Mutating an antibody against a YdgH/BhsA/McbA-like domain

The target is a YdgH/BhsA/McbA-like domain-containing protein.

Target sequence: MAMRRFTPLLLALLLGGCSVLQGTPEAPPPKTDRPQEIQKNQTEGLQKIGTVSTMIYGSPMDVEADIKAKVTAAKADYYVIVMIDDTMVPGQWYSQAIMYRKP

Starting antibody Fv, with heavy and light chains each numbered sequentially: VH: QVQLVESGGGVVRPGRSLRLSCAASGFGARLKLANWVRQAPGKGLEWVAYINSGRGEIYYRDSVKGRFTISRDDSKNTLYLQMNSLRTEDTAVYYCAREDPIFTPSGGIVIGMLVWGLGTTVTVSS VL: DIVMTQSPLSLSVTPGEPASISCRSSQSLVFDDGSSDLDWYLQKPGHSPQLLIYLASNRASGVPDRFSGSGSGTEYTLKISRVEAEDVGVYYCMQDYSWHYTFGQGTKLEIK

Co-folded model of the target and the binder:
């Protein structure tokens, strides 16, 4: 089941949990029918299946949407966005994600 | 071209603290994915810490977790490594390294540590 | 952590002769698409490391074509077809397959 609502848990993480949570291994969330964005510390035990990248004119939201479309088309279980950047080519946004499969 | 310059190294006794800085300058000078990598005298390279600006993820090698803190100040394009409770085993040259996109021959893009600083030396001794 | 093991740890080569350096990982570094998260770095005496090879076999910009990388799975090789004096230094393999990067021990290349 895909949850379309964000929970208060995200707000608690913003208050001081970022460095502690990012510093320890965690299990990824249970699989769903859709790829889920995770962090690098949640990738232990997962199989890397490939990477996707994009460089387009527009906004950071546009590259995130394009990355999401590409990981969905590849039927990845999870993905990690490792960069969102606009300094390579003036006027273009670049992003890259690593895709994972739960073995 | 982006240039990275480390500073803040020195000679200290065990148990003391040091703060290392890595200043980025030049065209496109932004701390994206940045690492600290160290090299003990006569030894090989050892990854220490990672930070990115995409989702704000921070990771440490286990031997420094709880003692070292990586951080950044984007207004100064500067990466920091706060090193507390220093041990003799922390003696090394400390490099900062930025991961940059690399265009592959097949038309894809990967990320690698293309830009390295000159290093700053930390010596922890009695 | 993924353990990276290099051999040999030291190599002395006559100028103009080939050199070969091996790197073994404690687990596979291969994506399902066949690419490998294995990079090679050179640290020349008195200098910072520099990227030579990425994804096991691709030369970084400006790296001479006498350098080549190969391998897959858990075994990788860096070859220099004709060693030159400027190739002196320490060569490291590195994996970024996992979320903790690790380097091999390094291979020191010297000229006879």
């Amino acid at each position: 089941m895909a949850m379309r609502r964000f929970t208060p848990l995200l707000l608690a993480l913003l208050l001081g949990g970022c460095s502690v949570l990012q510093g320890t291994p965690e299990a990824p969330p249970p699989k769903t029918d859709r790829p889920q964005e995770i962090q690098k510390n949640q990738t232990e035990g997962l199989q890397k299946i490939g990477t996707v990248s994009t460089m387009i004119y527009g906004s950071p939201m546009d590259v995130e949407a394009d990355i999401k479309a590409k990981v969905t088309a590849a039927k990845a279980d999870y993905y990690v966005i490792v960069m969102i950047d606009d300094t390579m080519v003036p006027g273009q946004w670049y992003s890259q994600a690593i895709m994972y499969r739960k073995p | 071209q982006v240039q990275l310059v480390e500073s803040g190294g020195g000679v200290v006794r065990p148990g003391r603290s040091l703060r290392l800085s890595c200043a980025a300058s030049g065209f496109g000078a932004r701390l994206k994915l940045a690492n600290w990598v160290r090299q003990a005298p006569g030894k090989g390279l050892e990854w220490v810490a990672y930070i990115n600006s995409g989702r704000g993820e921070i990771y440490y090698r286990d031997s420094v977790k709880g003692r070292f803190t990586i951080s950044r100040d984007d207004s100064k394009n500067t990466l920091y490594l706060q090193m507390n409770s220093l041990r003799t085993e922390d003696t090394a040259v400390y490099y900062c390294a930025r991961e940059d996109p690399i265009f592959t021959p097949s038309g894809g893009i990967v990320i690698g540590m293309l830009v390295w600083g000159l290093g700053t030396t930390v010596t922890v001794s009695s | 952590d993924i353990v990276m093991t290099q051999s040999p740890l030291s190599l002395s080569v006559t100028p103009g002769e080939p050199a070969s350096i091996s790197c073994r990982s404690s687990q596979s570094l291969v994506f399902d698409d066949g690419s490998s998260d294995l990079d090679w770095y050179l640290q020349k005496p008195g200098h910072s490391p520099q990227l030579l090879i990425y994804l096991a076999s691709n030369r970084a910009s400006g790296v001479p074509d006498r350098f080549s990388g190969s391998g897959s799975g858990t075994e990788y090789t860096l070859k220099i077809s004709r060693v030159e004096a400027e190739d002196v230094g320490v060569y490291y393999c590195m994996q970024d397959y996992s979320w903790h990067y690790t380097f091999g021990q390094g291979t020191k290349l010297e000229i006879k």

Every structure and outcome here reflects how a prediction model sees the interface, and none is a laboratory measurement.

What does light Y101L do? It leaves computed binding about where it was. The tyrosine, in CDR-L3, only grazes target K40, and the leucine finds no lasting contact, so there seems to be little to lose. The starting design remains the parent sequence, on which the next mutation is made.

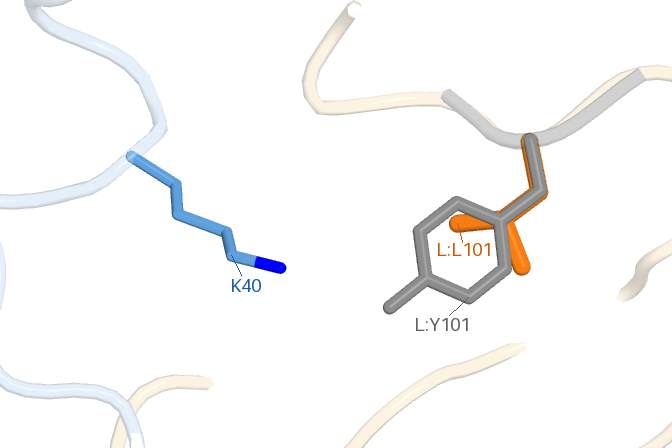
Light Y101L beside target K40, with the old side chain in gray, the new one in orange and the target in blue. These views use one predicted model apiece and draw its polar contacts as dashes; the text follows the consensus of the predictions, so the two can differ.

How does heavy E57I, in CDR-H2, fare? Computed binding goes down, and the mutation is dropped. Isoleucine rests against target Q39 as the glutamate does, but its hydrocarbon side chain cannot keep the hydrogen bond to the backbone of target K40. That loss is a likely cause, although contacts also shift elsewhere in both chains.

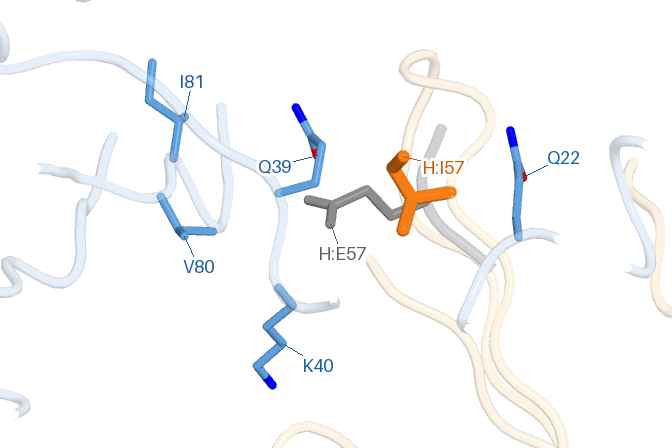
Heavy E57I among target Q22, Q39, K40, V80 and I81.

What happens with light D37L, in CDR-L1? It is predicted to diminish binding sharply, so the parent sequence stays. The aspartate forms a salt bridge with target K48, whereas with leucine the antibody cannot be placed reliably on the target. There are no new contacts to interpret, but the charge pair looks like an important anchor.

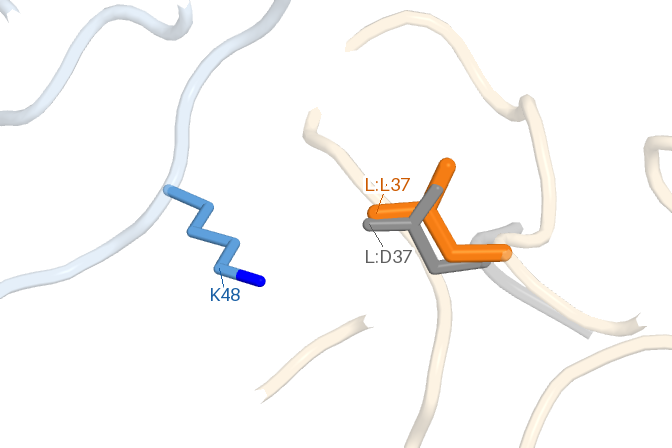
Light D37L next to target K48.

Does heavy L33V make a difference? Computed binding goes up, and this variant becomes the parent sequence. The CDR-H1 leucine lies against V82 and M83 on a target strand, while the shorter valine touches only M83. Both side chains suit a hydrophobic patch, and the contacts alone do not explain the gain.

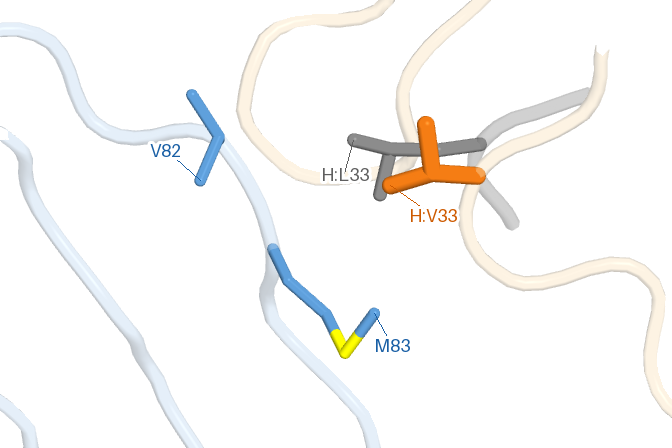
Heavy L33V with target V82 and M83.

What about heavy N52Y, in CDR-H2? This step is predicted to boost binding, and the parent sequence now carries heavy L33V/N52Y. The asparagine touches only target V82. Tyrosine covers both V82 and M83 and hydrogen bonds to the backbone of target I84, while heavy R55 gains contacts with target Q39 and I81. A broad ring with a polar tip plausibly suits this strand, which offers hydrophobic side chains alongside polar backbone groups.

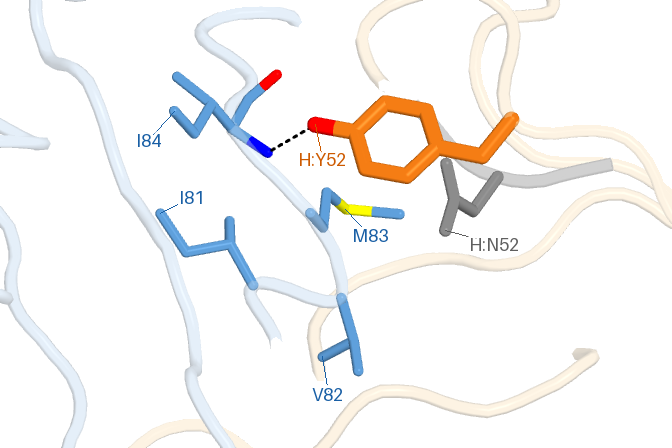
Heavy N52Y alongside target I81, V82, M83 and I84.

How does the design respond to light D32N, in CDR-L1? Computed binding falls, so the aspartate stays. Asparagine preserves the hydrogen bonds to target Q47 and the K48 backbone, along with the packing against Q47 and I49. Being neutral, it gives up the salt bridge to target R101, and neighboring light D33 loses its backbone hydrogen bond to I49. With the shape nearly unchanged, charge is the probable difference.

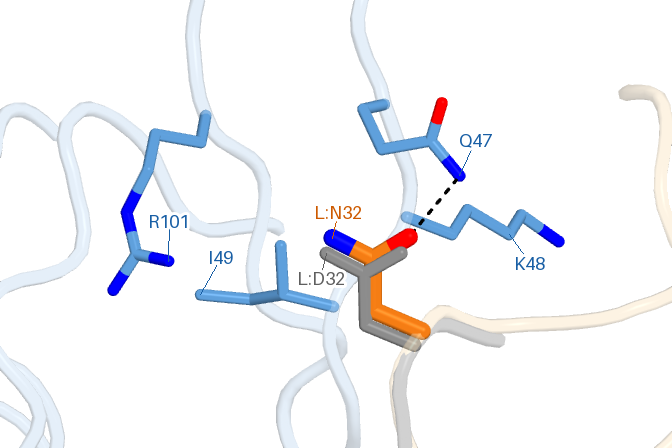
Light D32N with target Q47, K48, I49 and R101.

What comes of heavy G54Y, in CDR-H2? It is predicted to diminish binding and is set aside. The glycine has no consistent partner, whereas tyrosine hydrogen bonds to target E64 and leans on target I84. Heavy Y50 gains a hydrogen bond to target K40 too, but heavy R55 loses touch with target I81. The added contacts evidently do not pay off, perhaps because the loop needs glycine's small size or flexibility to position R55.

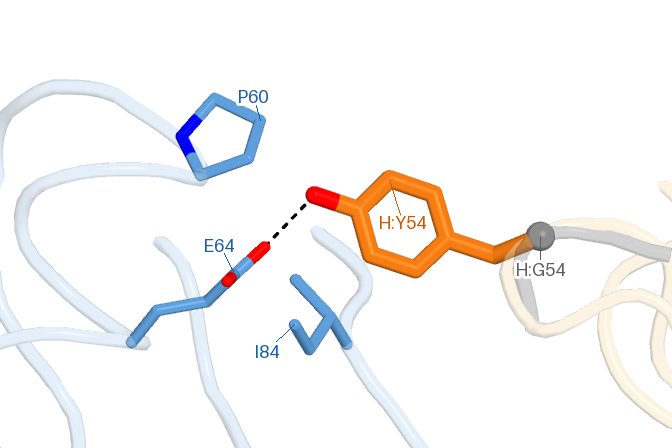
Heavy G54Y near target P60, E64 and I84.

What if heavy V33L restores the original leucine? Computed binding holds about level, and the parent sequence keeps valine. Either residue now touches only target M83. The earlier advantage of valine does not reappear, possibly because heavy Y52 now covers the same patch. A preference seen in one sequence need not survive a change nearby.

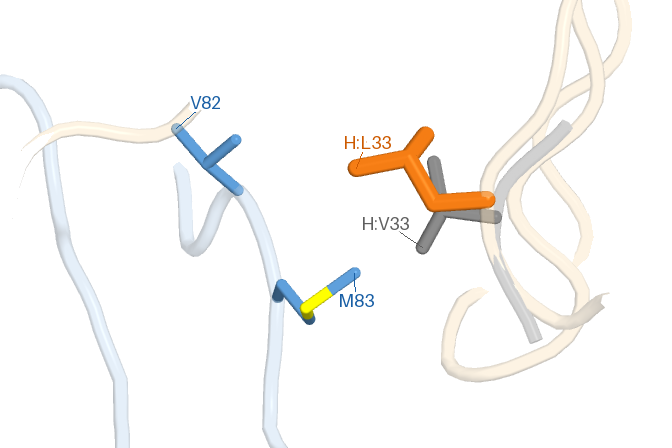
Heavy V33L beside target V82 and M83.

Where does heavy G56Y lead? Predicted binding is essentially unchanged, and the mutation is not kept. This CDR-H2 glycine just brushes target Q39. The tyrosine hydrogen bonds to Q39, but through its backbone, which needs no aromatic ring. The position appears to have room for bulk without making use of it.

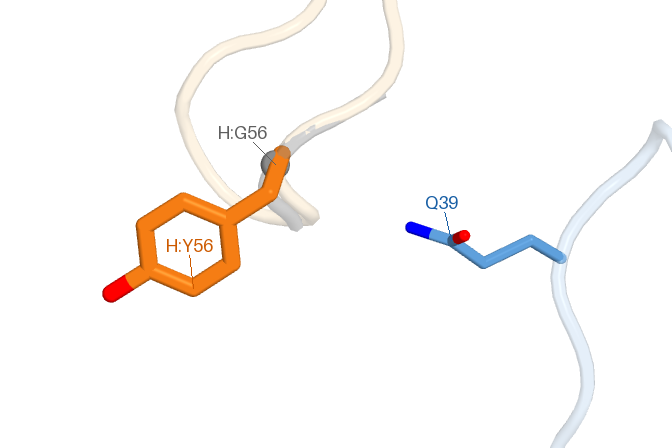
Heavy G56Y next to target Q39.

What is the effect of heavy Y52D? Computed binding goes down, so tyrosine remains. Aspartate forms a salt bridge with target K40, abandoning the tyrosine's packing against target V82 and M83 and its hydrogen bond to I84. Heavy S53 and G54 gain backbone hydrogen bonds to that strand, while heavy R55 loses its hold on target Q39 and I81. The new polar contacts seem a poor exchange for the ring's fit.

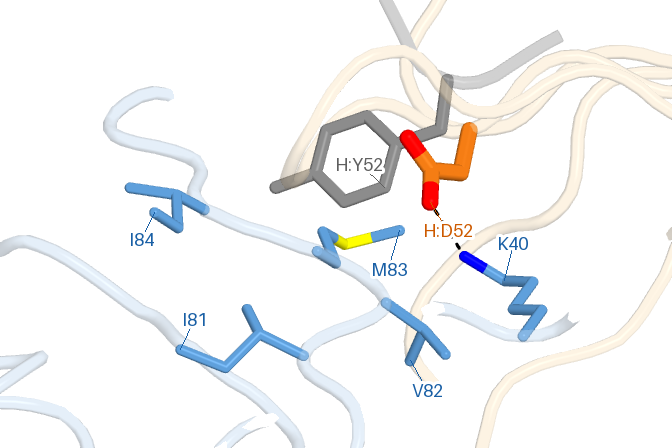
Heavy Y52D with target K40 and the stretch from I81 to I84.

How does light W99S, in CDR-L3, turn out? Computed binding drops steeply, and the parent sequence stands. Tryptophan spreads across target loop residues G23, P25, K40 and N41 and hydrogen bonds to E44, while serine reaches only K40. Heavy Y52 and R55 lose contacts as well, suggesting that the large ring helps seat the heavy chain besides bridging the target's loops.

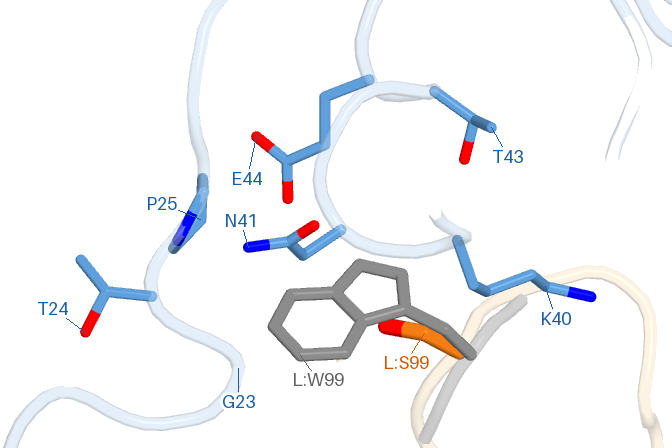
Light W99S among target G23, P25, K40, N41 and E44.

What does heavy P101F do in CDR-H3? It is predicted to diminish binding greatly and is discarded. Proline touches target M88, and phenylalanine adds M83 and Y94. However, heavy Y52 leaves target M83 and I84 for K40, and heavy R55 loses its backbone hydrogen bond to target Q39. The new ring may be crowding Y52 off its patch.

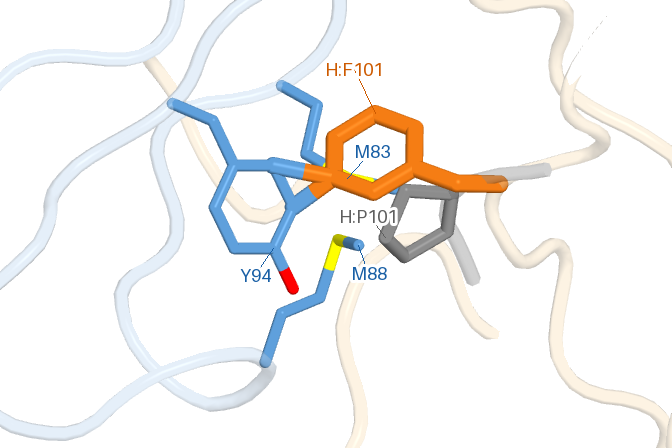
Heavy P101F with target M83, M88 and Y94.

And heavy P101L? Computed binding again goes down a long way, leaving proline in place. Leucine reaches the same target residues as phenylalanine, while heavy V33 and Y52 both lose target M83 and heavy K32 loses its salt bridge to target D85. Together, these steps suggest that larger side chains here compete with their neighbors for M83. Proline's rigid backbone may also help shape the loop.

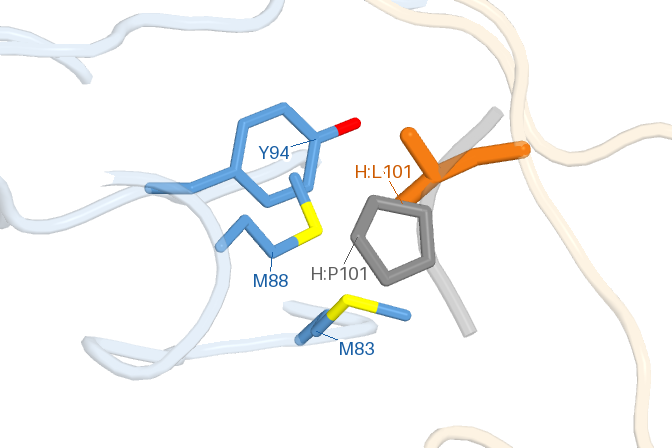
Heavy P101L beside target M83, M88 and Y94.

Does heavy R30L, in CDR-H1, change anything? Predicted binding hardly moves, so arginine is retained. In the parent sequence it only skims target T87. Leucine settles against that loop residue, and heavy P101 and I111 pick up hydrophobic contacts, with no clear benefit. The positive charge appears dispensable here.

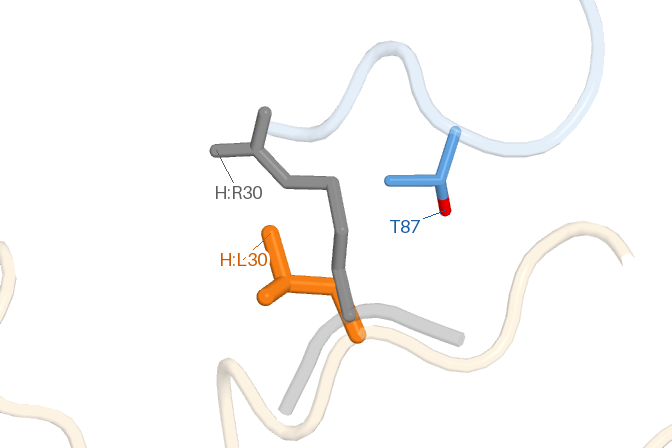
Heavy R30L next to target T87.

What follows from heavy E57N? A large fall in computed binding rules it out. Asparagine makes only glancing contact with target Q22 and Q39, losing the glutamate's firmer packing and its hydrogen bond to the target K40 backbone. Heavy Y52 and R55 also shed contacts. Since isoleucine misses the same bond, the position probably needs glutamate's combination of reach and hydrogen bond acceptors, and perhaps its charge.

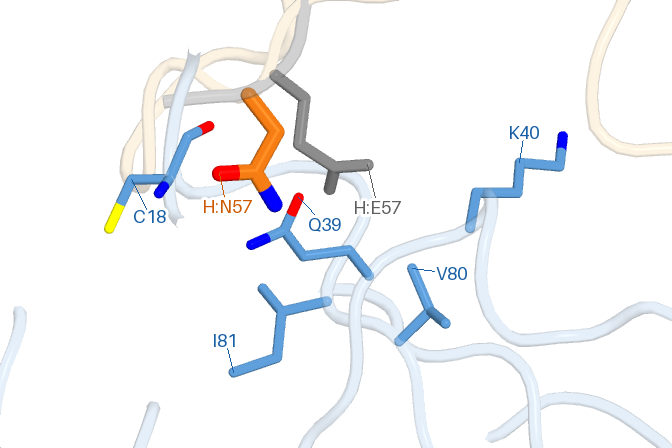
Heavy E57N among target C18, Q39, K40, V80 and I81.

How does heavy R55W, in CDR-H2, compare? This step is predicted to diminish binding severely and is not carried forward. Arginine forms salt bridges with target E37 and E64, lies against I81 and hydrogen bonds through its backbone to Q39. Tryptophan manages only a hydrogen bond to E37. A rigid, neutral ring is presumably no substitute for a flexible positive side chain beside these acidic residues.

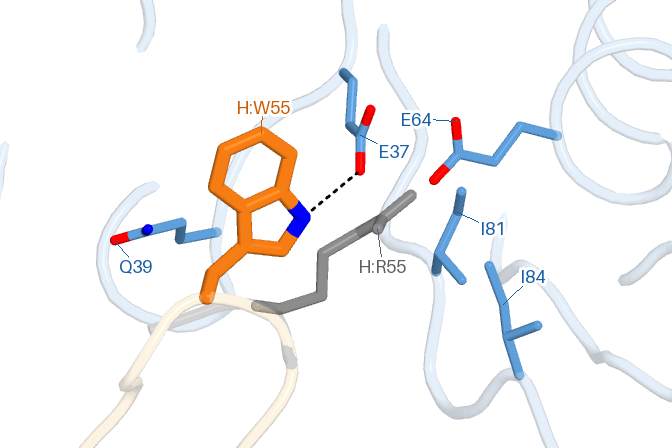
Heavy R55W with target E37, Q39, E64, I81 and I84.

The best design overall carries heavy L33V/N52Y. Its computed binding is far above that of the starting antibody, and its interface is predicted with confidence.

Final sequence: VH: QVQLVESGGGVVRPGRSLRLSCAASGFGARLKVANWVRQAPGKGLEWVAYIYSGRGEIYYRDSVKGRFTISRDDSKNTLYLQMNSLRTEDTAVYYCAREDPIFTPSGGIVIGMLVWGLGTTVTVSS VL: DIVMTQSPLSLSVTPGEPASISCRSSQSLVFDDGSSDLDWYLQKPGHSPQLLIYLASNRASGVPDRFSGSGSGTEYTLKISRVEAEDVGVYYCMQDYSWHYTFGQGTKLEIK

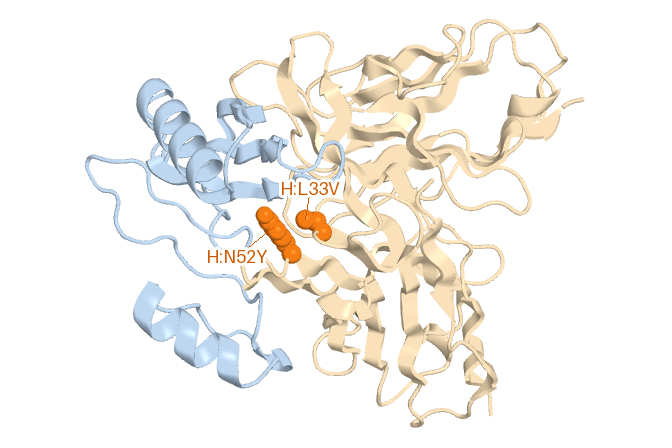
The whole final complex, with the target in pale blue, the antibody in pale orange and the heavy L33V/N52Y side chains as orange spheres.

So what does this target want from a binder? Around target V82, M83 and M88, the predictions favor hydrophobic packing without crowding. That means tyrosine at heavy 52, which also reaches the target backbone, and proline at heavy 101. Valine suits heavy 33, though leucine does about as well once Y52 is present. Heavy F103, I109 and I111 extend this surface but are untested, as are heavy Y59 and light F31 elsewhere in the interface.

The predictions also favor matched charges: arginine at heavy 55 for target E37 and E64, aspartate at light 37 for target K48, and aspartate at light 32 for target R101. Around target K40, they prefer glutamate at heavy 57 to reach the backbone and a broad tryptophan at light 99 to span the loops.

The changes to avoid are neutralizing those charges, shrinking light W99, swapping heavy Y52 for aspartate, and adding bulk at heavy 54 or 101, where extra contacts come with lower computed binding. Heavy 30, heavy 56 and light 101 tolerate the mutations tried, with no predicted gain.